# Mutational analysis of a nanobody against a MarR family regulator

The target is a MarR family transcriptional regulator from Pseudomonadota, possibly a single domain of it.

Target sequence: MSTGFYKTMPEVDGRKRCVVGIRGQTEDPAYPVDIWFDSLKSVANVLSIENQQLLKIIAEYEPKTITELAALTGRAVSNVSRTLKTLKKYDLVTLIRSKNTLSARINHQEFVVVINNEK

Starting nanobody sequence: QVQLQESGGGLVQAGGSLRLSCAASGYTSGIITAGWYRQAPGKEREFVAAIHIDLLPVYADSVKGRFTISRDNAKNTVYLQMNSLKPEDTAVYYCAAIRFRGVLHSIYWGQGTQVTVSS

The two are predicted to dock like this:
Amino acid sequence: MSTGFYKTMPEVDGRKRCVVGIRGQTEDPAYPVDIWFDSLKSVANVLSIENQQLLKIIAEYEPKTITELAALTGRAVSNVSRTLKTLKKYDLVTLIRSKNTLSARINHQEFVVVINNEK
Amino acid sequence: QVQLQESGGGLVQAGGSLRLSCAASGYTSGIITAGWYRQAPGKEREFVAAIHIDLLPVYADSVKGRFTISRDNAKNTVYLQMNSLKPEDTAVYYCAAIRFRGVLHSIYWGQGTQVTVSS
Repeated sequence: MSTGFYKTMPEVDGRKRCVVGIRGQTEDPAYPVDIWFDSLKSVANVLSIENQQLLKIIAEYEPKTITELAALTGRAVSNVSRTLKTLKKYDLVTLIRSKNTLSARINHQEFVVVINNEK
Repeated sequence: QVQLQESGGGLVQAGGSLRLSCAASGYTSGIITAGWYRQAPGKEREFVAAIHIDLLPVYADSVKGRFTISRDNAKNTVYLQMNSLKPEDTAVYYCAAIRFRGVLHSIYWGQGTQVTVSS
């Protein structure tokens, strides 16, 4: 972790954005990277349109179960479950177990992907 | 715009049956999922069932085996057949439909129809 050169996290309208870095394409960033990906291709796969729809539904409606989330997004329950595991791996969601149910909360609403080669 | 109109609610004795209907009008060709939510006095909205254009219906655990969701595409209508009704099924039932346009979504709600199950 770089020290001494940190800036505050990027903000838009008083919100903090999640800073996404890509190994080998994000060099000496002006501020700390929150999430690292190995490639731009992996960013595109994880933050696909379908997964962004899922994240927006979670943020807005806070569904209480995976079944409700699947219904709201029009995706199979098994697909949503597998996707949530992937999103959790990248710290994009937190999974919450309550009695006999599993739900999700988003960790970030806005993203900035940094690609630079400045020295 | 999409407009949703519920019908078929009413008063029924425990063990009885009701069939709810939700007729959709307006620009319905973009809606891939429609379903039912319910809300009892003093409780939060609860997911009941949903049907997707290409997937098997999904149900909340509390209604599985008793409720059946179906649709008639020619009539732009979604049905909820409710059998073996219990007093705890008493609620206002809302039809809901969701439409995605890229990463954006719109959800449409009906006015609600009262279902009262007496013991």

The site on the target comprises helical residues from Ile49 to Tyr61 and from Thr67 to Thr73, together with nearby residues including Lys64 and the Gly74 to Ala76 loop. Numbering is sequential along each chain, rather than by an antibody scheme. All structures and outcomes come from computational prediction, and none is experimentally confirmed. Each step makes one mutation in the template, the best nanobody so far.

Step 1. Val58 to Phe, in CDR2, gives a predicted interaction that loses strength against the template. Valine rests against target Thr67 and Ala71. The variant cannot be placed reliably on the target, so its contacts offer no explanation.

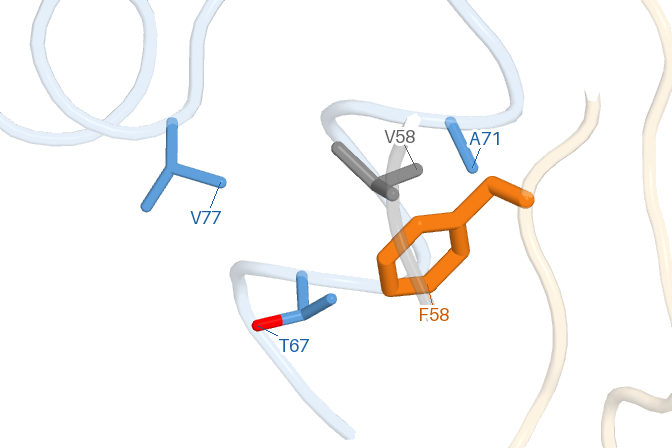
Val58 to Phe beside target Thr67, Ala71 and Val77, with the old side chain gray, the new one orange and target residues blue. Only one of the repeated predictions is pictured each time, with dashes for its possible hydrogen bonds; the discussion ignores those that don't recur across predictions.

Step 2. With Gly102 to Tyr, in CDR3, modelled recognition of the target is poorer than in the template. The glycine backbone hydrogen-bonds to target Gln53, whereas the variant has no dependable pose. A side chain may disturb the loop shape behind that bond.

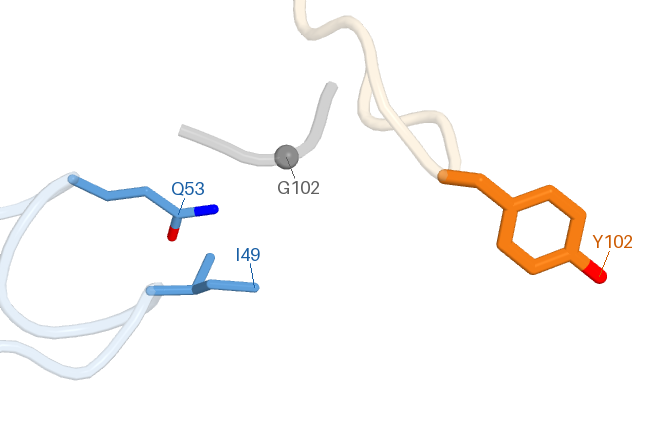
Gly102 to Tyr, overlaid on the template's pose, with target Ile49 and Gln53.

Step 3. For Ile98 to Val, in CDR3, predicted affinity is higher than the template's. Both side chains pack against target Leu72, so the contacts do not explain the gain; a residue one carbon smaller may simply fit more easily. This variant becomes the template.

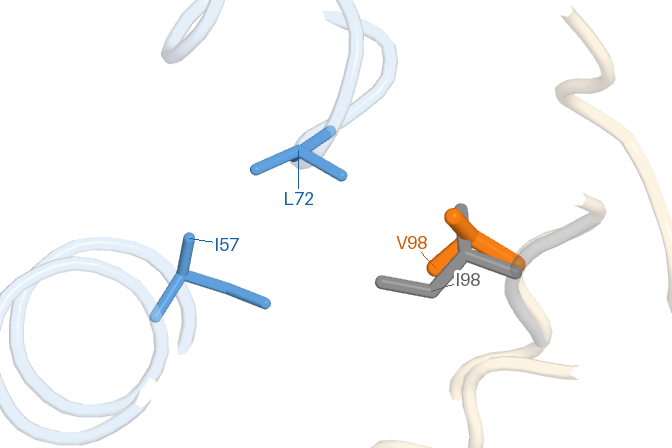
Ile98 to Val, with target Ile57 and Leu72.

Step 4. Val103 to Gly, in CDR3, weakens the computed interaction. Valine lies against target Ile49, Gln52 and Lys56, while glycine holds no lasting contact. Binder His105 gains a hydrogen bond to the target Leu72 backbone, but binder Gly102 loses its bond to Gln53, and binder Ala50 and Phe100 lose contact with Ala71 and Thr73, respectively. The valine probably steadies the loop.

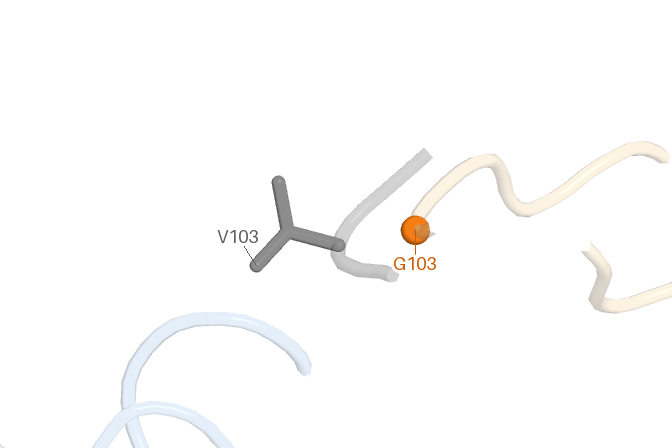
Val103 to Gly, with the template overlaid on the variant's pose.

Step 5. With Phe100 to Arg, in CDR3, predicted recognition is far poorer. The ring sits among target Gln53, Ile57 and Thr73, bridging the two helical stretches. The variant's placement is uncertain, and a flexible, charged side chain plausibly substitutes badly for this nonpolar packing.

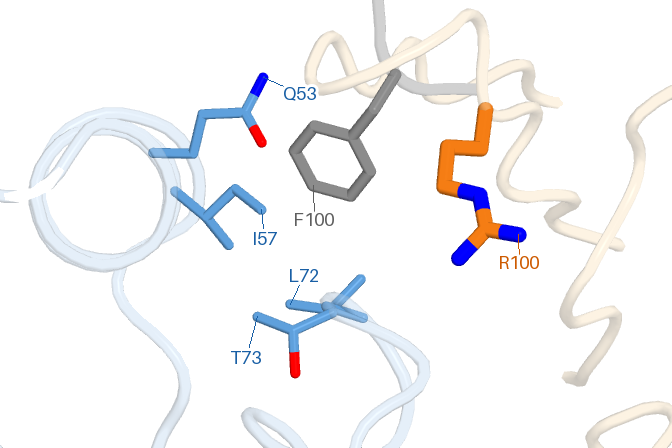
Phe100 to Arg, with target Gln53, Ile57, Leu72 and Thr73.

Step 6. For Gly102 to Leu, expected affinity is far lower than the template's. No reliable complex emerges to show whether the backbone bond to target Gln53 survives. An aliphatic side chain appears no more welcome here than an aromatic one.

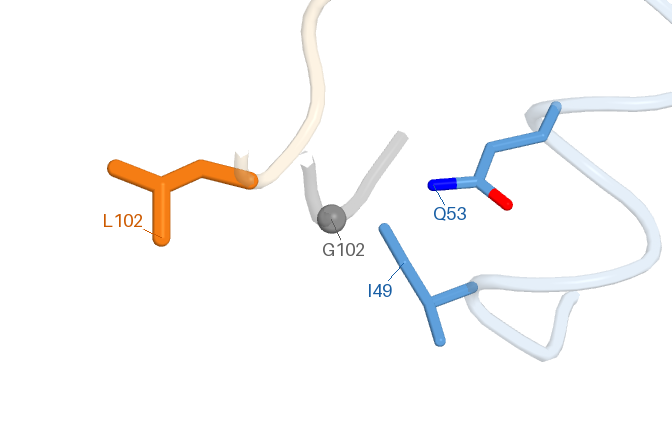
Gly102 to Leu, with target Ile49 and Gln53.

Step 7. His105 to Phe, in CDR3, costs the modelled interaction much of its strength. Histidine contacts target Lys56, Ile57, Glu60 and Tyr61 and hydrogen-bonds to Glu60. The variant has no trustworthy pose, but phenylalanine lacks the ring nitrogens for that bond, which may account for the loss.

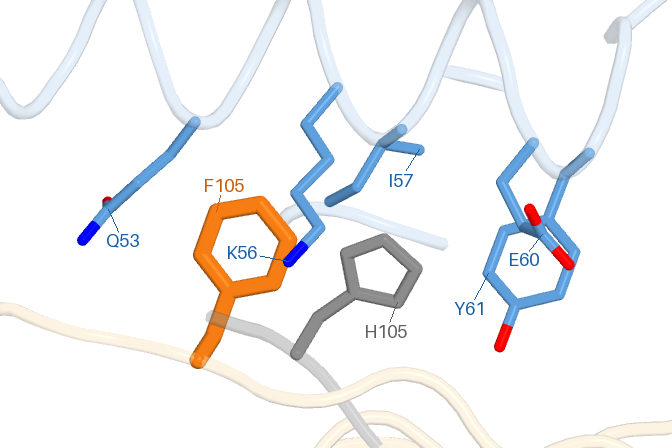
His105 to Phe, with target Lys56, Ile57, Glu60 and Tyr61.

Step 8. With Ile107 to Tyr, in CDR3, computed recognition is much poorer. Isoleucine supplies a compact nonpolar surface against target Tyr61. The larger, more polar tyrosine may not fit, although the variant's position is too uncertain to tell.

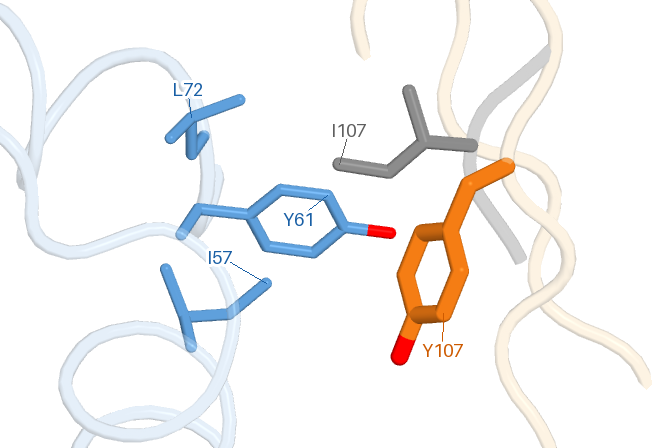
Ile107 to Tyr, overlaid on the template's pose, with target Ile57, Tyr61 and Leu72.

Step 9. For Thr33 to Asp, in CDR1, predicted affinity is far lower. Threonine lies against target Ala71, and the variant yields no credible arrangement. Burying a negative charge beside this small nonpolar residue is likely to be costly.

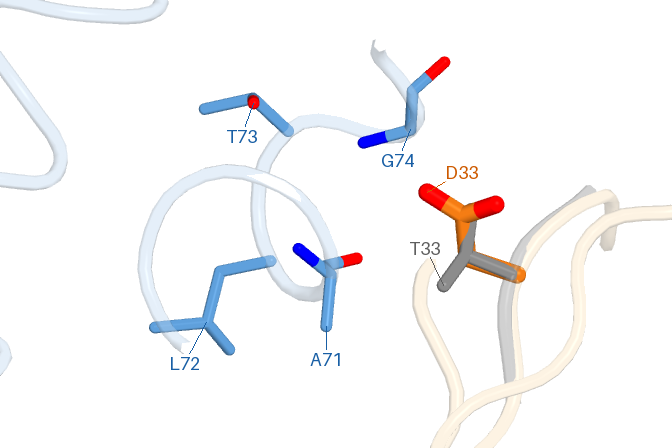
Thr33 to Asp, overlaid on the template's pose, with target Ala71 through Gly74.

Step 10. Gly102 to Asn reduces the predicted strength of the interaction. The backbone bond to target Gln53 disappears, and asparagine makes no consistent contact. Binder Ala50, Phe100 and Val103 also lose contact with target Ala71, Thr73 and Gln52, respectively. Three chemically different replacements now suggest that the loop depends on glycine's small size or backbone freedom.

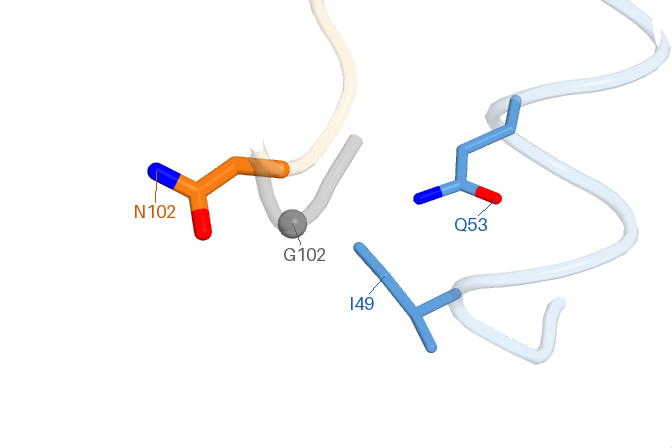
Gly102 to Asn, with target Ile49 and Gln53.

Step 11. With Tyr59 to Leu, in CDR2, modelled recognition is poorer than in the template. Either residue only grazes target Thr67, so direct contacts leave the result unexplained.

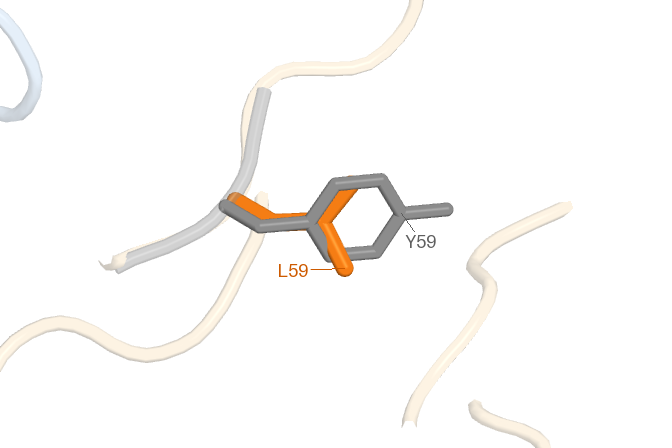
Tyr59 to Leu in the binder.

Step 12. For Phe100 to Leu, computed affinity is lower. Leucine does not maintain the ring's contacts with target Gln53, Ile57 and Thr73. Binder His105 now touches Gln53, but binder Gly102 loses its bond to that residue, and binder Ala50 and Val103 lose contact with Ala71 and Gln52, respectively. Hydrophobicity alone seems insufficient without the ring's reach.

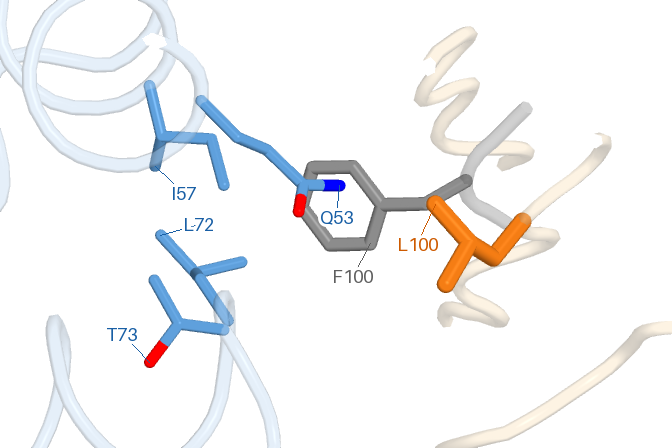
Phe100 to Leu, with target Gln53, Ile57, Leu72 and Thr73.

Step 13. Val58 to Gln greatly weakens the predicted interaction. In this template valine contacts target Thr67, and the variant cannot be positioned with confidence. A polar amide may be ill suited to the methyl groups of target Thr67 and nearby Ala71.

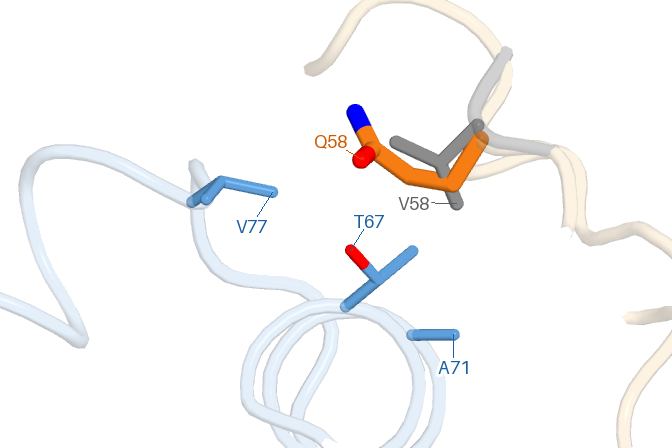
Val58 to Gln, overlaid on the template's pose, with target Thr67, Ala71 and Val77.

Step 14. With Val103 to Arg, expected recognition is far poorer. Valine's packing against target Ile49, Gln52 and Lys56 gives way to an ill-defined complex. Arginine's length, or its positive charge near Lys56, could be responsible.

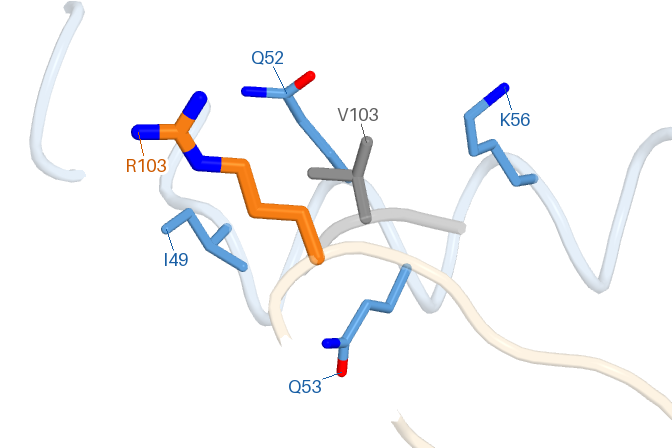
Val103 to Arg, overlaid on the template's pose, with target Ile49, Gln52, Gln53 and Lys56.

Step 15. For Leu55 to Tyr, in CDR2, modelled affinity is lower. Leucine touches target Arg75 and Ala76, and tyrosine keeps both while adding Gly74. The contacts do not account for the decline, which illustrates that a wider footprint need not be a better one.

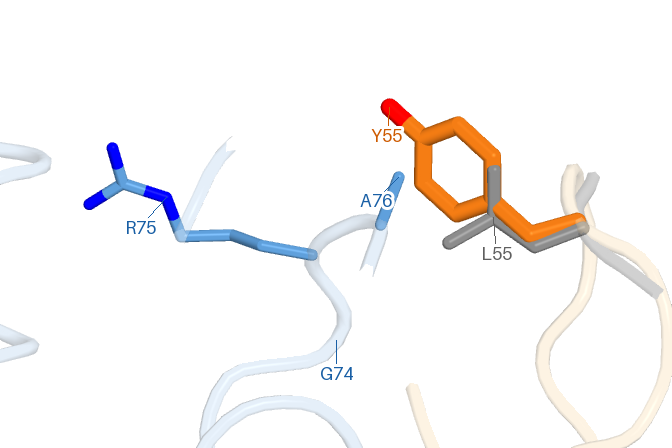
Leu55 to Tyr, with target Gly74, Arg75 and Ala76.

Step 16. Gly102 to Tyr, now on the Val98 template, again weakens the computed interaction. Glycine bonds to target Gln53 through its backbone, while the variant's pose remains unresolved. The preference for glycine thus holds in both backgrounds.

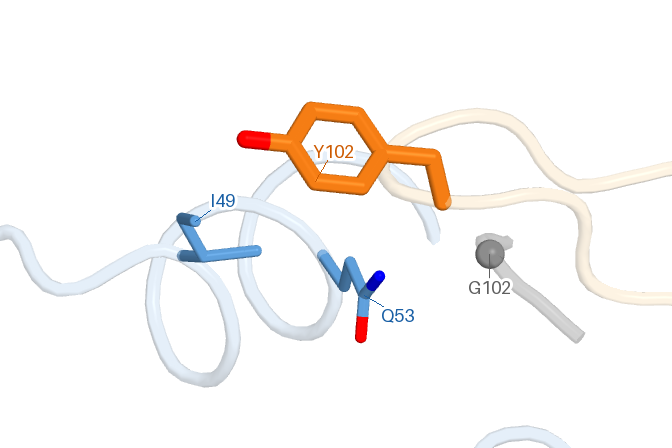
Gly102 to Tyr, with target Ile49 and Gln53.

Step 17. With Val58 to Thr, predicted recognition is far poorer than in the template. Threonine resembles valine in shape but replaces a methyl with a hydroxyl at the position facing target Thr67. No reliable pose results, though the similar size points to polarity as the likely cause.

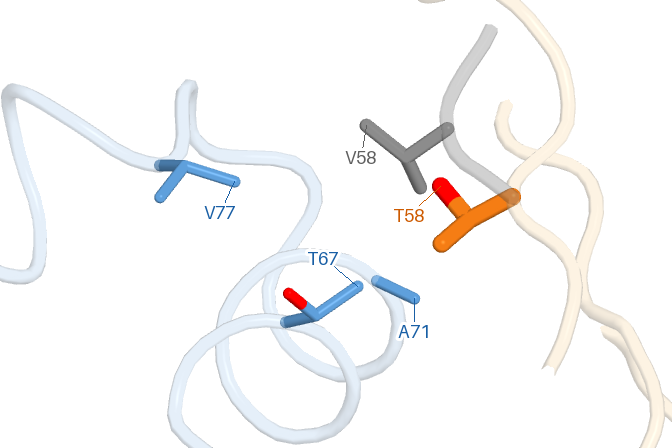
Val58 to Thr, with target Thr67, Ala71 and Val77.

Step 18. For Val58 to Phe, now on the Val98 template, predicted affinity is higher. The ring retains target Thr67 and reaches Ala70, Ala71 and Val77, a largely nonpolar patch that plausibly suits it. Binder Leu55 gains contact with target Gly74, while binder Ala50 loses Ala71. This variant differs from that of step 1 only at position 98, so the effect appears to depend on background, for reasons the contacts do not reveal. It becomes the template.

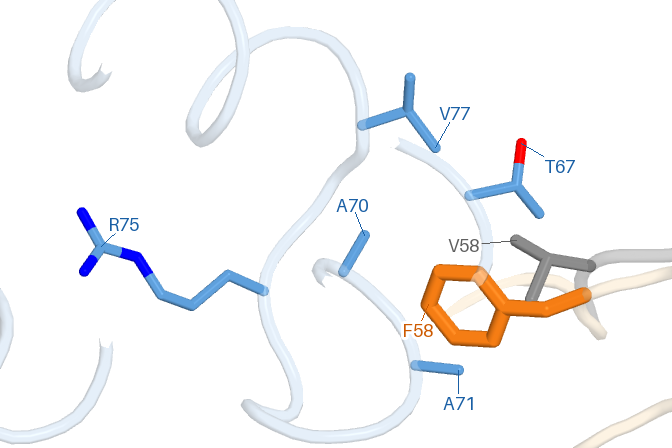
Val58 to Phe, with target Thr67, Ala70, Ala71, Arg75 and Val77.

Step 19. His52 to Asn, in CDR2, greatly strengthens the modelled interaction. Histidine hydrogen-bonds to the target Gly74 backbone in the starting design but merely rests against Gly74 in the template. Asparagine makes the bond, perhaps because its smaller amide fits the loop better. Binder Leu56 gains contact with target Ala76, binder Phe58 exchanges Val77 for Arg75, and binder Leu55 loses Gly74 and Arg75. The mutation is retained.

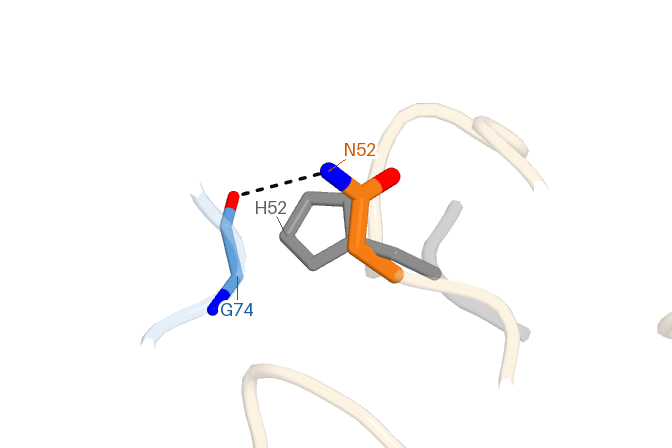
His52 to Asn, with target Gly74.

The best design of the series combines Ile98 to Val, Val58 to Phe and His52 to Asn. Its interface is modelled with confidence, and it is predicted to bind far better than the starting nanobody.

Final sequence: QVQLQESGGGLVQAGGSLRLSCAASGYTSGIITAGWYRQAPGKEREFVAAINIDLLPFYADSVKGRFTISRDNAKNTVYLQMNSLKPEDTAVYYCAAVRFRGVLHSIYWGQGTQVTVSS

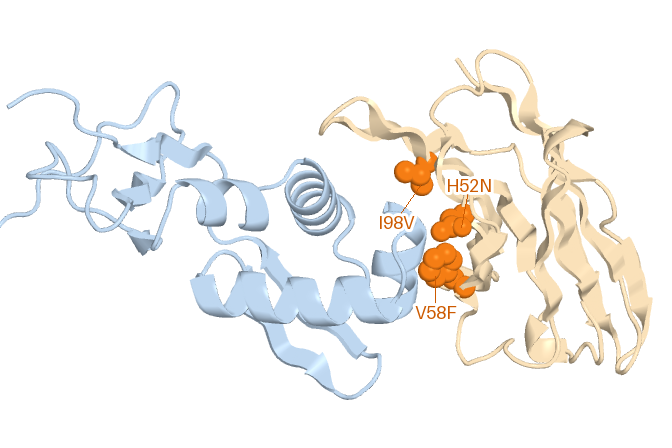
The final complex, with the target pale blue, the binder pale orange and the side chains that differ from the start as orange spheres.

Against this target, the predictions favor a CDR3 fitted closely to the helices. On the binder, that means an aromatic Phe100 against Ile57 and Thr73, Gly102 with its backbone bonded to Gln53, and His105 bonded to Glu60. Compact nonpolar residues complete this surface, with binder Val98 on Leu72, Val103 on Ile49 and Ile107 on Tyr61.

In CDR2, they favor a small hydrogen-bonding Asn52 at the target Gly74 backbone and, when binder Val98 is present, a nonpolar Phe58 over target Ala70 and Ala71. Binder Thr33 hydrogen-bonds to the Ala71 backbone in the final model. Framework Tyr37 hydrogen-bonds to target Glu68, Phe47 lies against Glu68 and Ala71, and Glu44 forms a salt bridge with Lys64, although no step tests these three positions.

The predictions disfavor the charged replacements tried at binder positions 33, 100 and 103, polar residues at 58, and every side chain tried at 102. They also weigh against smaller residues at 100 and 103, phenylalanine at 105, leucine at 59, and tyrosine at 55 or 107.